# Designing a minibinder against a GAF domain-containing protein

The target is a GAF domain-containing protein from a Thermoproteota archaeon.

Target sequence: MSIKRKFILTLKEIEKIVNTTNLDSRGKVKEILKFLRKNFEKYNWIGIYLLQGDKLFLYEYEGNRETQHKVISLDKGLCGLAAREKRIINVSDVSLNPYYLECFPETKSELVVPIFKDGIVIGEIDIDSYKLNAFDSNDEWFISKVANLISEII

Starting binder sequence: NRERRDEIRERLFEIASDYVRKFIKDPEEQRQLRKLFNRVLNEDDPEEFERKYREFLRRAREAFRRSGAGPSDFEELRRELEEILRE

Here is the predicted structure of the unmutated complex.
């Protein structure tokens, strides 16, 4: 099965989670994050931050470790950079990026995808990988689609 | 204001990264030193900044020495960083 086809099939399953009637918004997000980690071993930690004022607040996450960065200023980290610039930030080696704010010592690459609602950034999907160069344009496309689905329930 | 802070951060990080790449042979040690310097650049408290900066310098000096760099190579790094930090 091609990687693109795997992404498409995964999106269909996430859509079912979005449309379920037996979970609240937080429960749906939690199930989506669990499903993403189950299907993509390189997604070692996934979190959703919500933008409130000039700060990003951790809403839900999945991964083996809890981050210390439950609140992030817009002036800090790749998450702050993505929110300020309203674009995907894809860093193949976090140790080479001057804006990197360390969450985990094992992290080697990071993907941050803004969540838009009506053209406004309302939050972000933040993905850490223990592999260098873990995310290509297919991951960017895929996670952007996931962000659109999550925007419907938060 | 943010634009100037970002410019200073980028200049400092580029200097540190260039010296680490030039003098440190082990890529993993290079990564750890760059990550240590990022922790310095992310520190807003002046006392903690100074403490973390001194820790970076101490670890960098030892790494340079272990890699066979001369004492003047490390001092050149320190001088360049501190010239920018005075701005």
């Amino acid at each position: 099965m091609s990687i693109k086809r795997k992404f498409i099939l995964t999106l269909k399953e996430i859509e079912k989670i979005v449309n379920t009637t037996n979970l609240d918004s937080r429960g749906k997000v939690k199930e989506i994050l669990k499903f993403l980690r189950k299907n993509f071993e390189k997604y070692n930690w996934i979190g959703i931050y919500l933008l409130q004022g000039d700060k990003l607040f951790l809403y839900e996450y999945e991964g083996n470790r809890e981050t210390q960065h439950k609140v992030i200023s817009l002036d800090k980290g790749l998450c702050g950079l993505a929110a300020r610039e309203k674009r995907i930030i894809n860093v193949s080696d976090v140790s080479l990026n001057p804006y990197y704010l360390e969450c985990f010592p094992e992290t080697k690459s990071e993907l941050v995808v803004p969540i838009f609602k009506d053209g406004i950034v309302i939050g972000e999907i933040d993905i850490d990988s223990y592999k260098l160069n873990a995310f290509d344009s297919n991951d960017e496309w895929f996670i952007s689609k996931v962000a659109n689905l999550i925007s419907e329930i938060i | 204001n943010r634009e100037r802070r970002d410019e200073i951060r980028e200049r400092l990080f580029e200097i540190a990264s260039d010296y680490v790449r030039k003098f440190i042979k082990d890529p993993e040690e290079q990564r750890q030193l760059r990550k240590l310097f990022n922790r310095v650049l992310n520190e807003d408290d002046p006392e903690e900044f100074e403490r973390k900066y001194r820790e970076f310098l101490r670890r960098a000096r030892e790494a340079f020495r272990r890699s066979g760099a001369g004492p003047s190579d490390f001092e050149e790094l320190r001088r360049e960083l501190e010239e920018i930090l005075r701005e």

Every structure and binding outcome here comes from computation, with no measurement behind it.

## Binder helix 2 and the target loop around E102

Q: Binder R39, on helix 2, forms a salt bridge with target E102. What does R39T do to the starting design?

A: It is predicted to weaken binding. T39 has no lasting contact with the target, probably because threonine is too short to reach E102 and has no charge to attract it. The starting design remains the current lead.

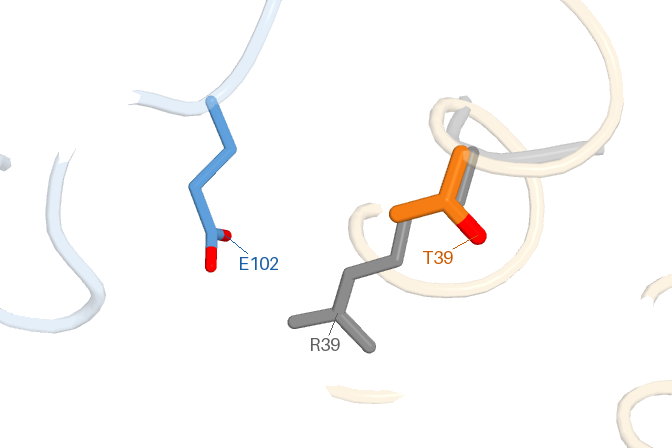
R39T beside target E102, with the old side chain in gray, the new one in orange and the target in blue. Each close-up shows one of several predicted models, with close polar atoms joined by dashes; the text goes by what most predictions agree on, which may be fewer bonds.

Q: Binder E14, on helix 1, makes no consistent target contact. Binder K35, on helix 2, rests against target S95 and hydrogen bonds to the backbone of P105. How do E14K and K35R fare together?

A: The variant is expected to be a stronger binder and becomes the current lead, carrying both mutations forward. R35 lies against target S95 and P105, forms a salt bridge with E102, and hydrogen bonds to Y100 and the backbones of F104, P105 and T107. Arginine's broad guanidinium group donates hydrogen bonds in several directions, which plausibly suits this loop. K14 stays out of contact, but the trial does not separate the two effects.

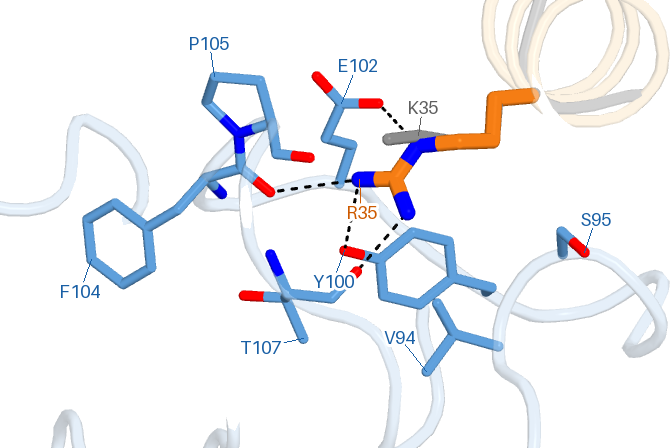
K35R among target S95, Y100, E102, F104, P105 and T107.

## Both helices along the target's central stretch

Q: Binder F13, on helix 1, lies across target L96, N97 and P98, while binder N38, on helix 2, hydrogen bonds to the N97 backbone. What follows from F13L with N38W?

A: The pair is predicted to weaken binding greatly, and the binder can no longer be placed reliably on the target. Leucine removes a flat ring, and tryptophan puts a bulky one where a small amide sat. Either could be responsible.

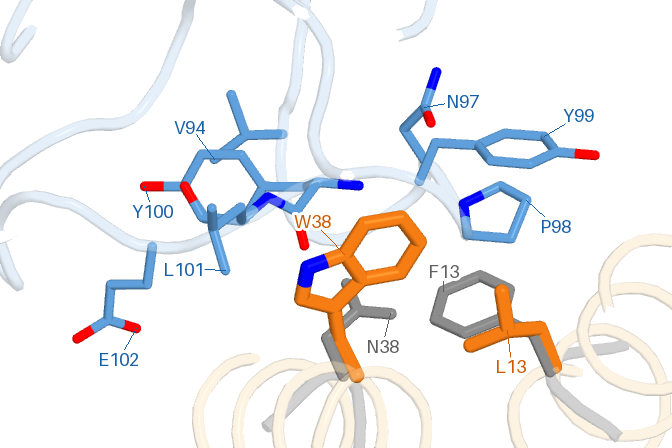
F13L and N38W, laid onto the earlier design's pose, near target V94 and N97 through E102.

Q: Binder E10, on helix 1, leans on target Y99 and hydrogen bonds to it. What is the effect of E10F?

A: This design is expected to be a much weaker binder. F10 touches target P98 and Y99 but cannot make the hydrogen bond. Binder D6 loses its salt bridge to target R84, and binder R9 and R35 come away from target Y99 and S95, respectively, although binder R31 gains a salt bridge to target D93. A wholly nonpolar ring here may unsettle the surrounding contacts.

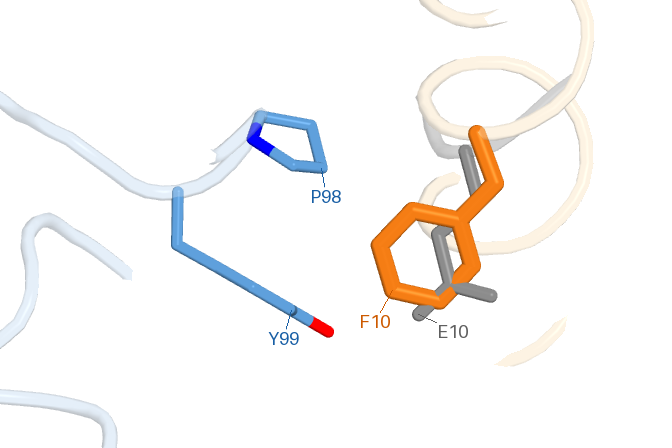
E10F next to target P98 and Y99.

Q: Binder R34, on helix 2, sits against target S95 and L96 and hydrogen bonds to both the side chain and backbone of S95. How does R34K compare with the current lead?

A: The mutation is predicted to weaken binding sharply. K34 only grazes S95 and L96, and a new salt bridge from binder R31 to target D93 does not compensate. Since lysine keeps the charge, arginine's reach and hydrogen-bonding geometry are probably what count.

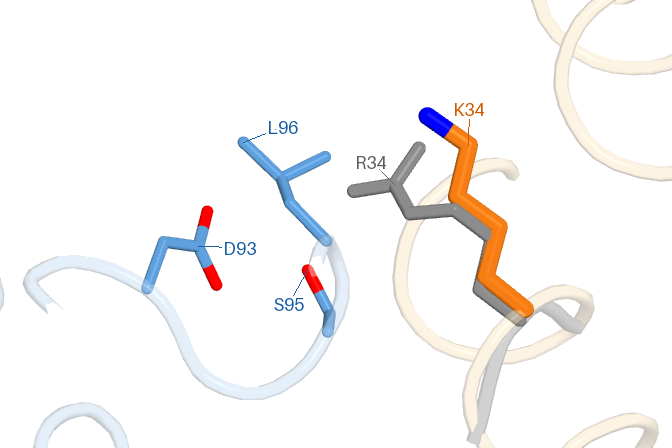
R34K with target D93, S95 and L96.

Q: Binder R35 contacts target S95, Y100 and E102, along with the backbones of F104, P105 and T107. What happens with R35N?

A: The result is expected to be a far weaker binder. N35 retains only E102 as a partner, touching it and making a hydrogen bond. The binder shifts: its R31 now reaches target E102 and P105, while its R5 and D6 lose their salt bridges to target D75 and R84. Asparagine seems too short to span this loop.

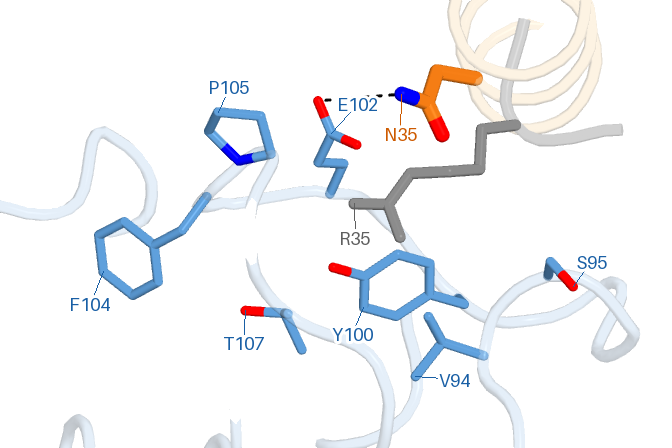
R35N among target S95, Y100, E102, F104, P105 and T107.

Q: Binder F13 covers target L96, N97 and P98. What does a trial of F13V show?

A: Valine is predicted to weaken binding by a wide margin. V13 reaches only P98, and binder R34 loses its hydrogen bond to the target S95 backbone. A small, branched side chain apparently cannot cover the surface that the phenyl ring does.

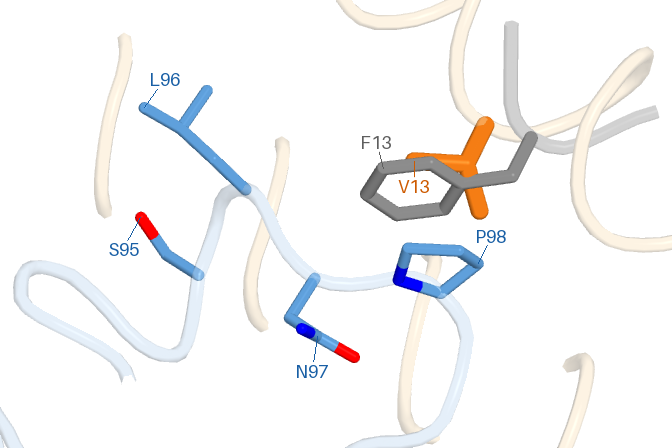
F13V facing target S95, L96, N97 and P98.

## Binder helix 1 and target D75, R84 and P98

Q: Binder D6, on helix 1, forms a salt bridge with target R84 and touches Y99. Where does D6L leave the design?

A: It is predicted to strengthen binding, so D6L joins E14K and K35R in the current lead. L6 nestles against target D75, R84 and Y99. Exposed salt bridges are often worth little, and leucine may gain more by covering the tyrosine ring and the carbon portions of the charged side chains. Binder R2 also no longer sits close to target R84, which may ease repulsion between their positive charges.

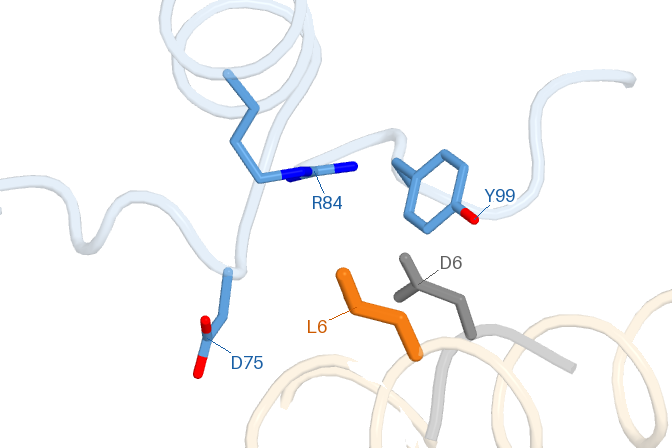
D6L amid target D75, R84 and Y99.

Q: Binder R2, at the start of helix 1, has a salt bridge to target D75, and binder F13 rests on target L96 through P98. What comes of R2K with F13Y?

A: This variant is expected to be a much weaker binder, and its position on the target is uncertain. Tyrosine's hydroxyl may be hard to accommodate, or lysine may pair less well with D75; the trial cannot tell these apart.

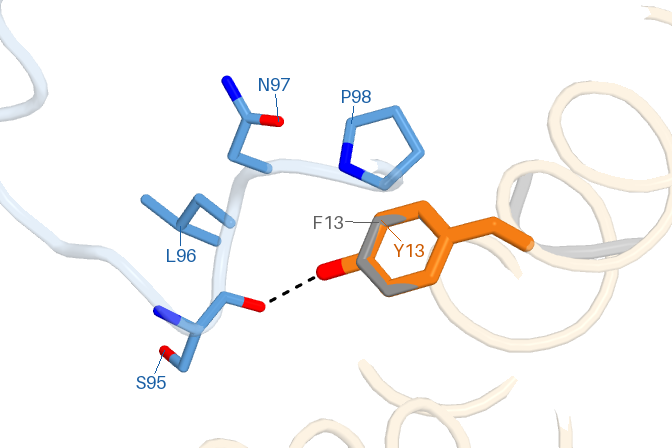
F13Y near target S95, L96, N97 and P98.

## The binder's loop and helix 3

Q: Neither binder I24, in a loop, nor binder E50, on helix 3, keeps up any contact with the target. What do I24V and E50R change?

A: They are predicted to leave binding about the same, and neither is carried forward. V24 and R50 also stay clear of the target, which probably explains why even a charge reversal makes little difference.

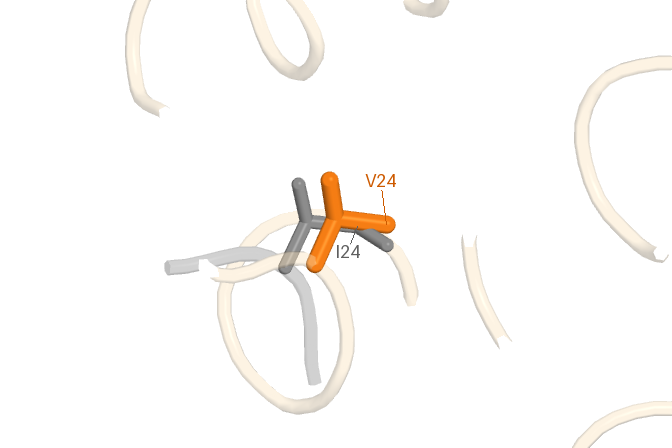
I24V, with no target residue near enough to be drawn.

## The binder surface facing target D93 to T107

Q: The ring of binder F13 meets target L96, N97 and P98. How does F13H fare?

A: Histidine is predicted to weaken binding greatly. H13 touches the same residues and adds a hydrogen bond to the target S95 backbone, but binder R34 loses its own bond to that backbone. Binder R35 also lets go of target S95 and F104. The smaller, polar ring may compete with R34 while offering less hydrophobic surface, so an added hydrogen bond need not be a net gain.

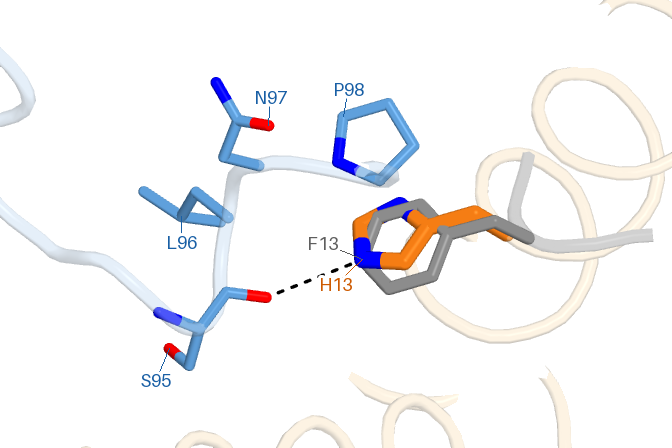
F13H alongside target S95, L96, N97 and P98.

Q: In the current lead, binder R34 has a salt bridge to target D93 besides its contacts with S95 and L96, and binder F13 spans target L96 through P98. What about F13A with R34F?

A: The outcome is expected to be a far weaker binder, with no dependable placement on the target. Alanine removes the ring at 13, and phenylalanine at 34 cannot make arginine's polar contacts. Both losses may contribute.

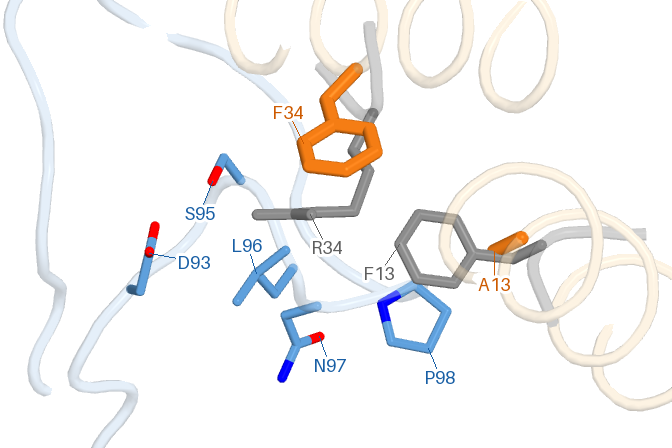
F13A and R34F with target D93 and S95 through P98.

Q: Binder R34 engages target D93, S95 and L96, and binder N38 hydrogen bonds to the target N97 backbone. What is the effect of R34E plus N38D?

A: Together they are predicted to weaken binding severely, leaving no trustworthy model of the complex. E34 might repel target D93, and aspartate lacks asparagine's hydrogen-bond donor, but neither mutation is tested alone.

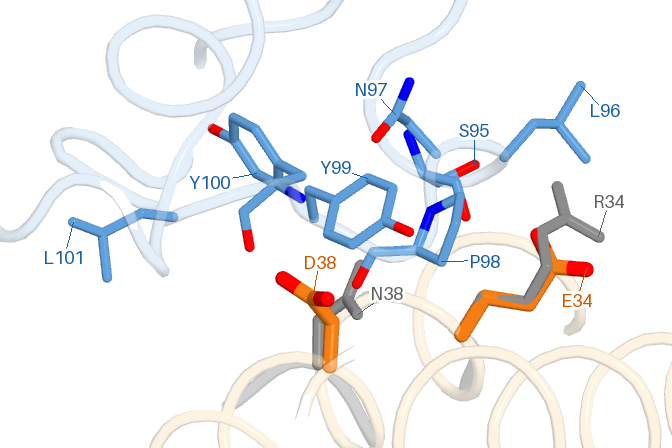
R34E and N38D, laid onto the earlier design's pose, beside target S95 through L101.

Q: Binder R2 pairs with target D75, while binder F13 lies over target L96, N97 and P98. How do R2V and F13M turn out?

A: The design is expected to be a much weaker binder, and how it would dock is unclear. Valine cannot form the salt bridge, and flexible methionine may be a poor substitute for a rigid ring. Their shares of the loss are unknown.

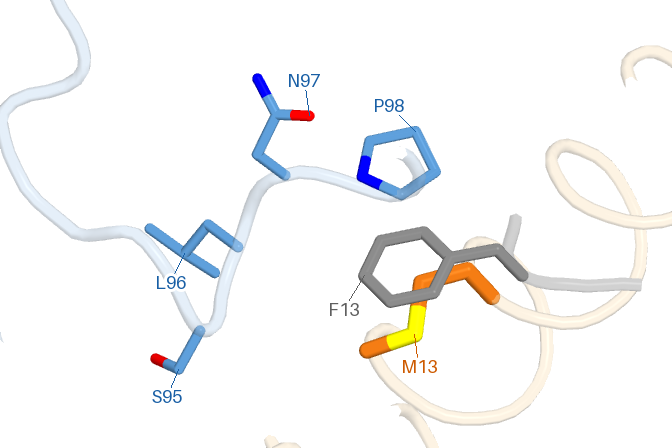
F13M opposite target S95, L96, N97 and P98.

Q: Binder E10 hydrogen bonds to target Y99, and binder R35 makes polar contacts with target Y100, E102, F104, P105 and T107. What happens when E10Y is combined with R35F?

A: Binding is predicted to be roughly unchanged, and the current lead stays. Y10 rests against target P98 and Y99, and F35 against V94, S95 and Y100. New hydrogen bonds link the binder L6 backbone to target Y99, and binder R9 to the target Y100 backbone. These bonds and the aromatic packing may offset the lost polar contacts. E10 and R35 are thus replaceable, at least together, despite the results for E10F and R35N.

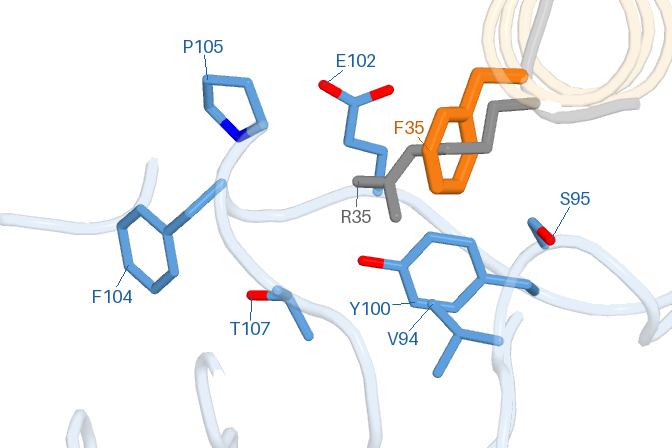
R35F among target V94, S95, Y100, E102, F104, P105 and T107.

Q: Binder R34 pairs with target D93, hydrogen bonds to S95 and touches L96. What does R34M do?

A: It is predicted to weaken binding. M34 keeps only a packing contact with S95, while binder R31 picks up a salt bridge to D93. Losing arginine's polar bonds is the likely cost. The drop is milder than with R34K in an earlier lead, a difference the contacts do not clearly explain.

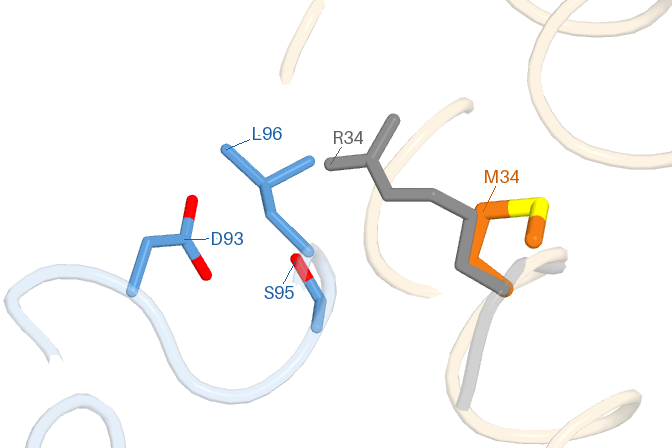
R34M near target D93, S95 and L96.

Q: Binder E10 contacts target Y99, and binder F13 contacts the adjoining L96, N97 and P98. How does E10H with F13I compare?

A: This is expected to be a far weaker binder, and its bound arrangement cannot be modelled with confidence. Isoleucine may share valine's difficulty in covering the patch, though H10 could also contribute.

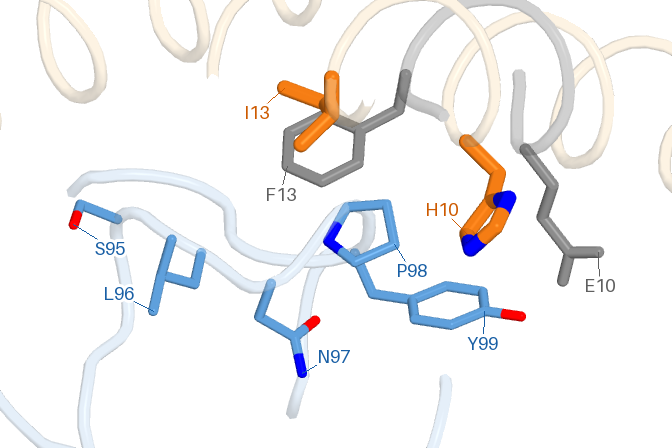
E10H and F13I beside target S95 through Y99.

Q: Binder R2 forms a salt bridge with target D75, and binder F13 sits on target L96 through P98. What results from R2E with F13Y?

A: The combination is predicted to weaken binding greatly, and no reliable docking emerges. E2 could repel D75. Both trials containing F13Y end alike, which casts suspicion on the hydroxyl, but both also replace R2.

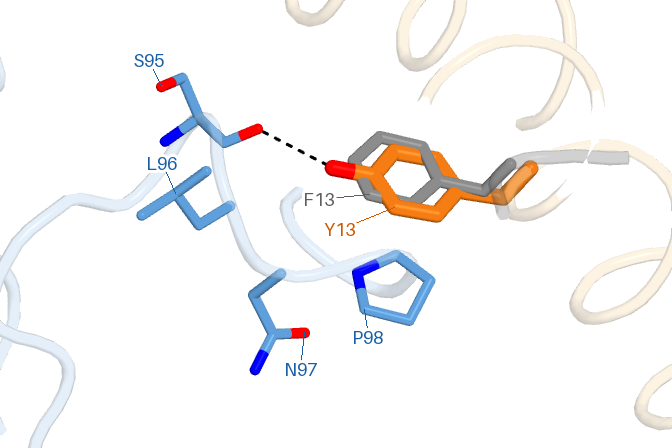
F13Y with target S95, L96, N97 and P98.

## What this target wants from a binder

The best design overall carries D6L, E14K and K35R. It is expected to be a stronger binder than the starting design, and its interface is predicted with confidence.

Final binder sequence: NRERRLEIRERLFKIASDYVRKFIKDPEEQRQLRRLFNRVLNEDDPEEFERKYREFLRRAREAFRRSGAGPSDFEELRRELEEILRE

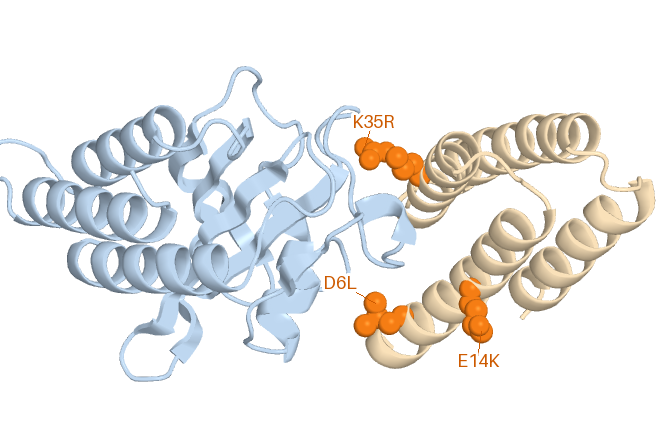
The whole final complex, with the target in pale blue, the binder in pale orange and the side chains changed by D6L, E14K and K35R as orange spheres.

The predictions favor phenylalanine at binder position 13, across target L96, N97 and P98, and arginine at 34, bonded to target S95 and D93. At 35 they favor a large side chain: arginine reaches across the target loop from Y100 to T107, and phenylalanine does about as well when accompanied by E10Y. At 6 they prefer leucine to aspartate, even at the cost of a salt bridge.

Around these positions, the predictions favor keeping binder R39 opposite target E102, and binder E10 beside target Y99 as a safe choice. Binder R2, R5 and D44 complement target D75 and K76, and binder N38 and N42 hydrogen bond to the target backbone, though no trial isolates their value.

The changes to avoid, as modelled, are a smaller or more polar side chain at 13, a substitute for arginine at 34 (even lysine), a short side chain at 35 or 39, and phenylalanine at 10.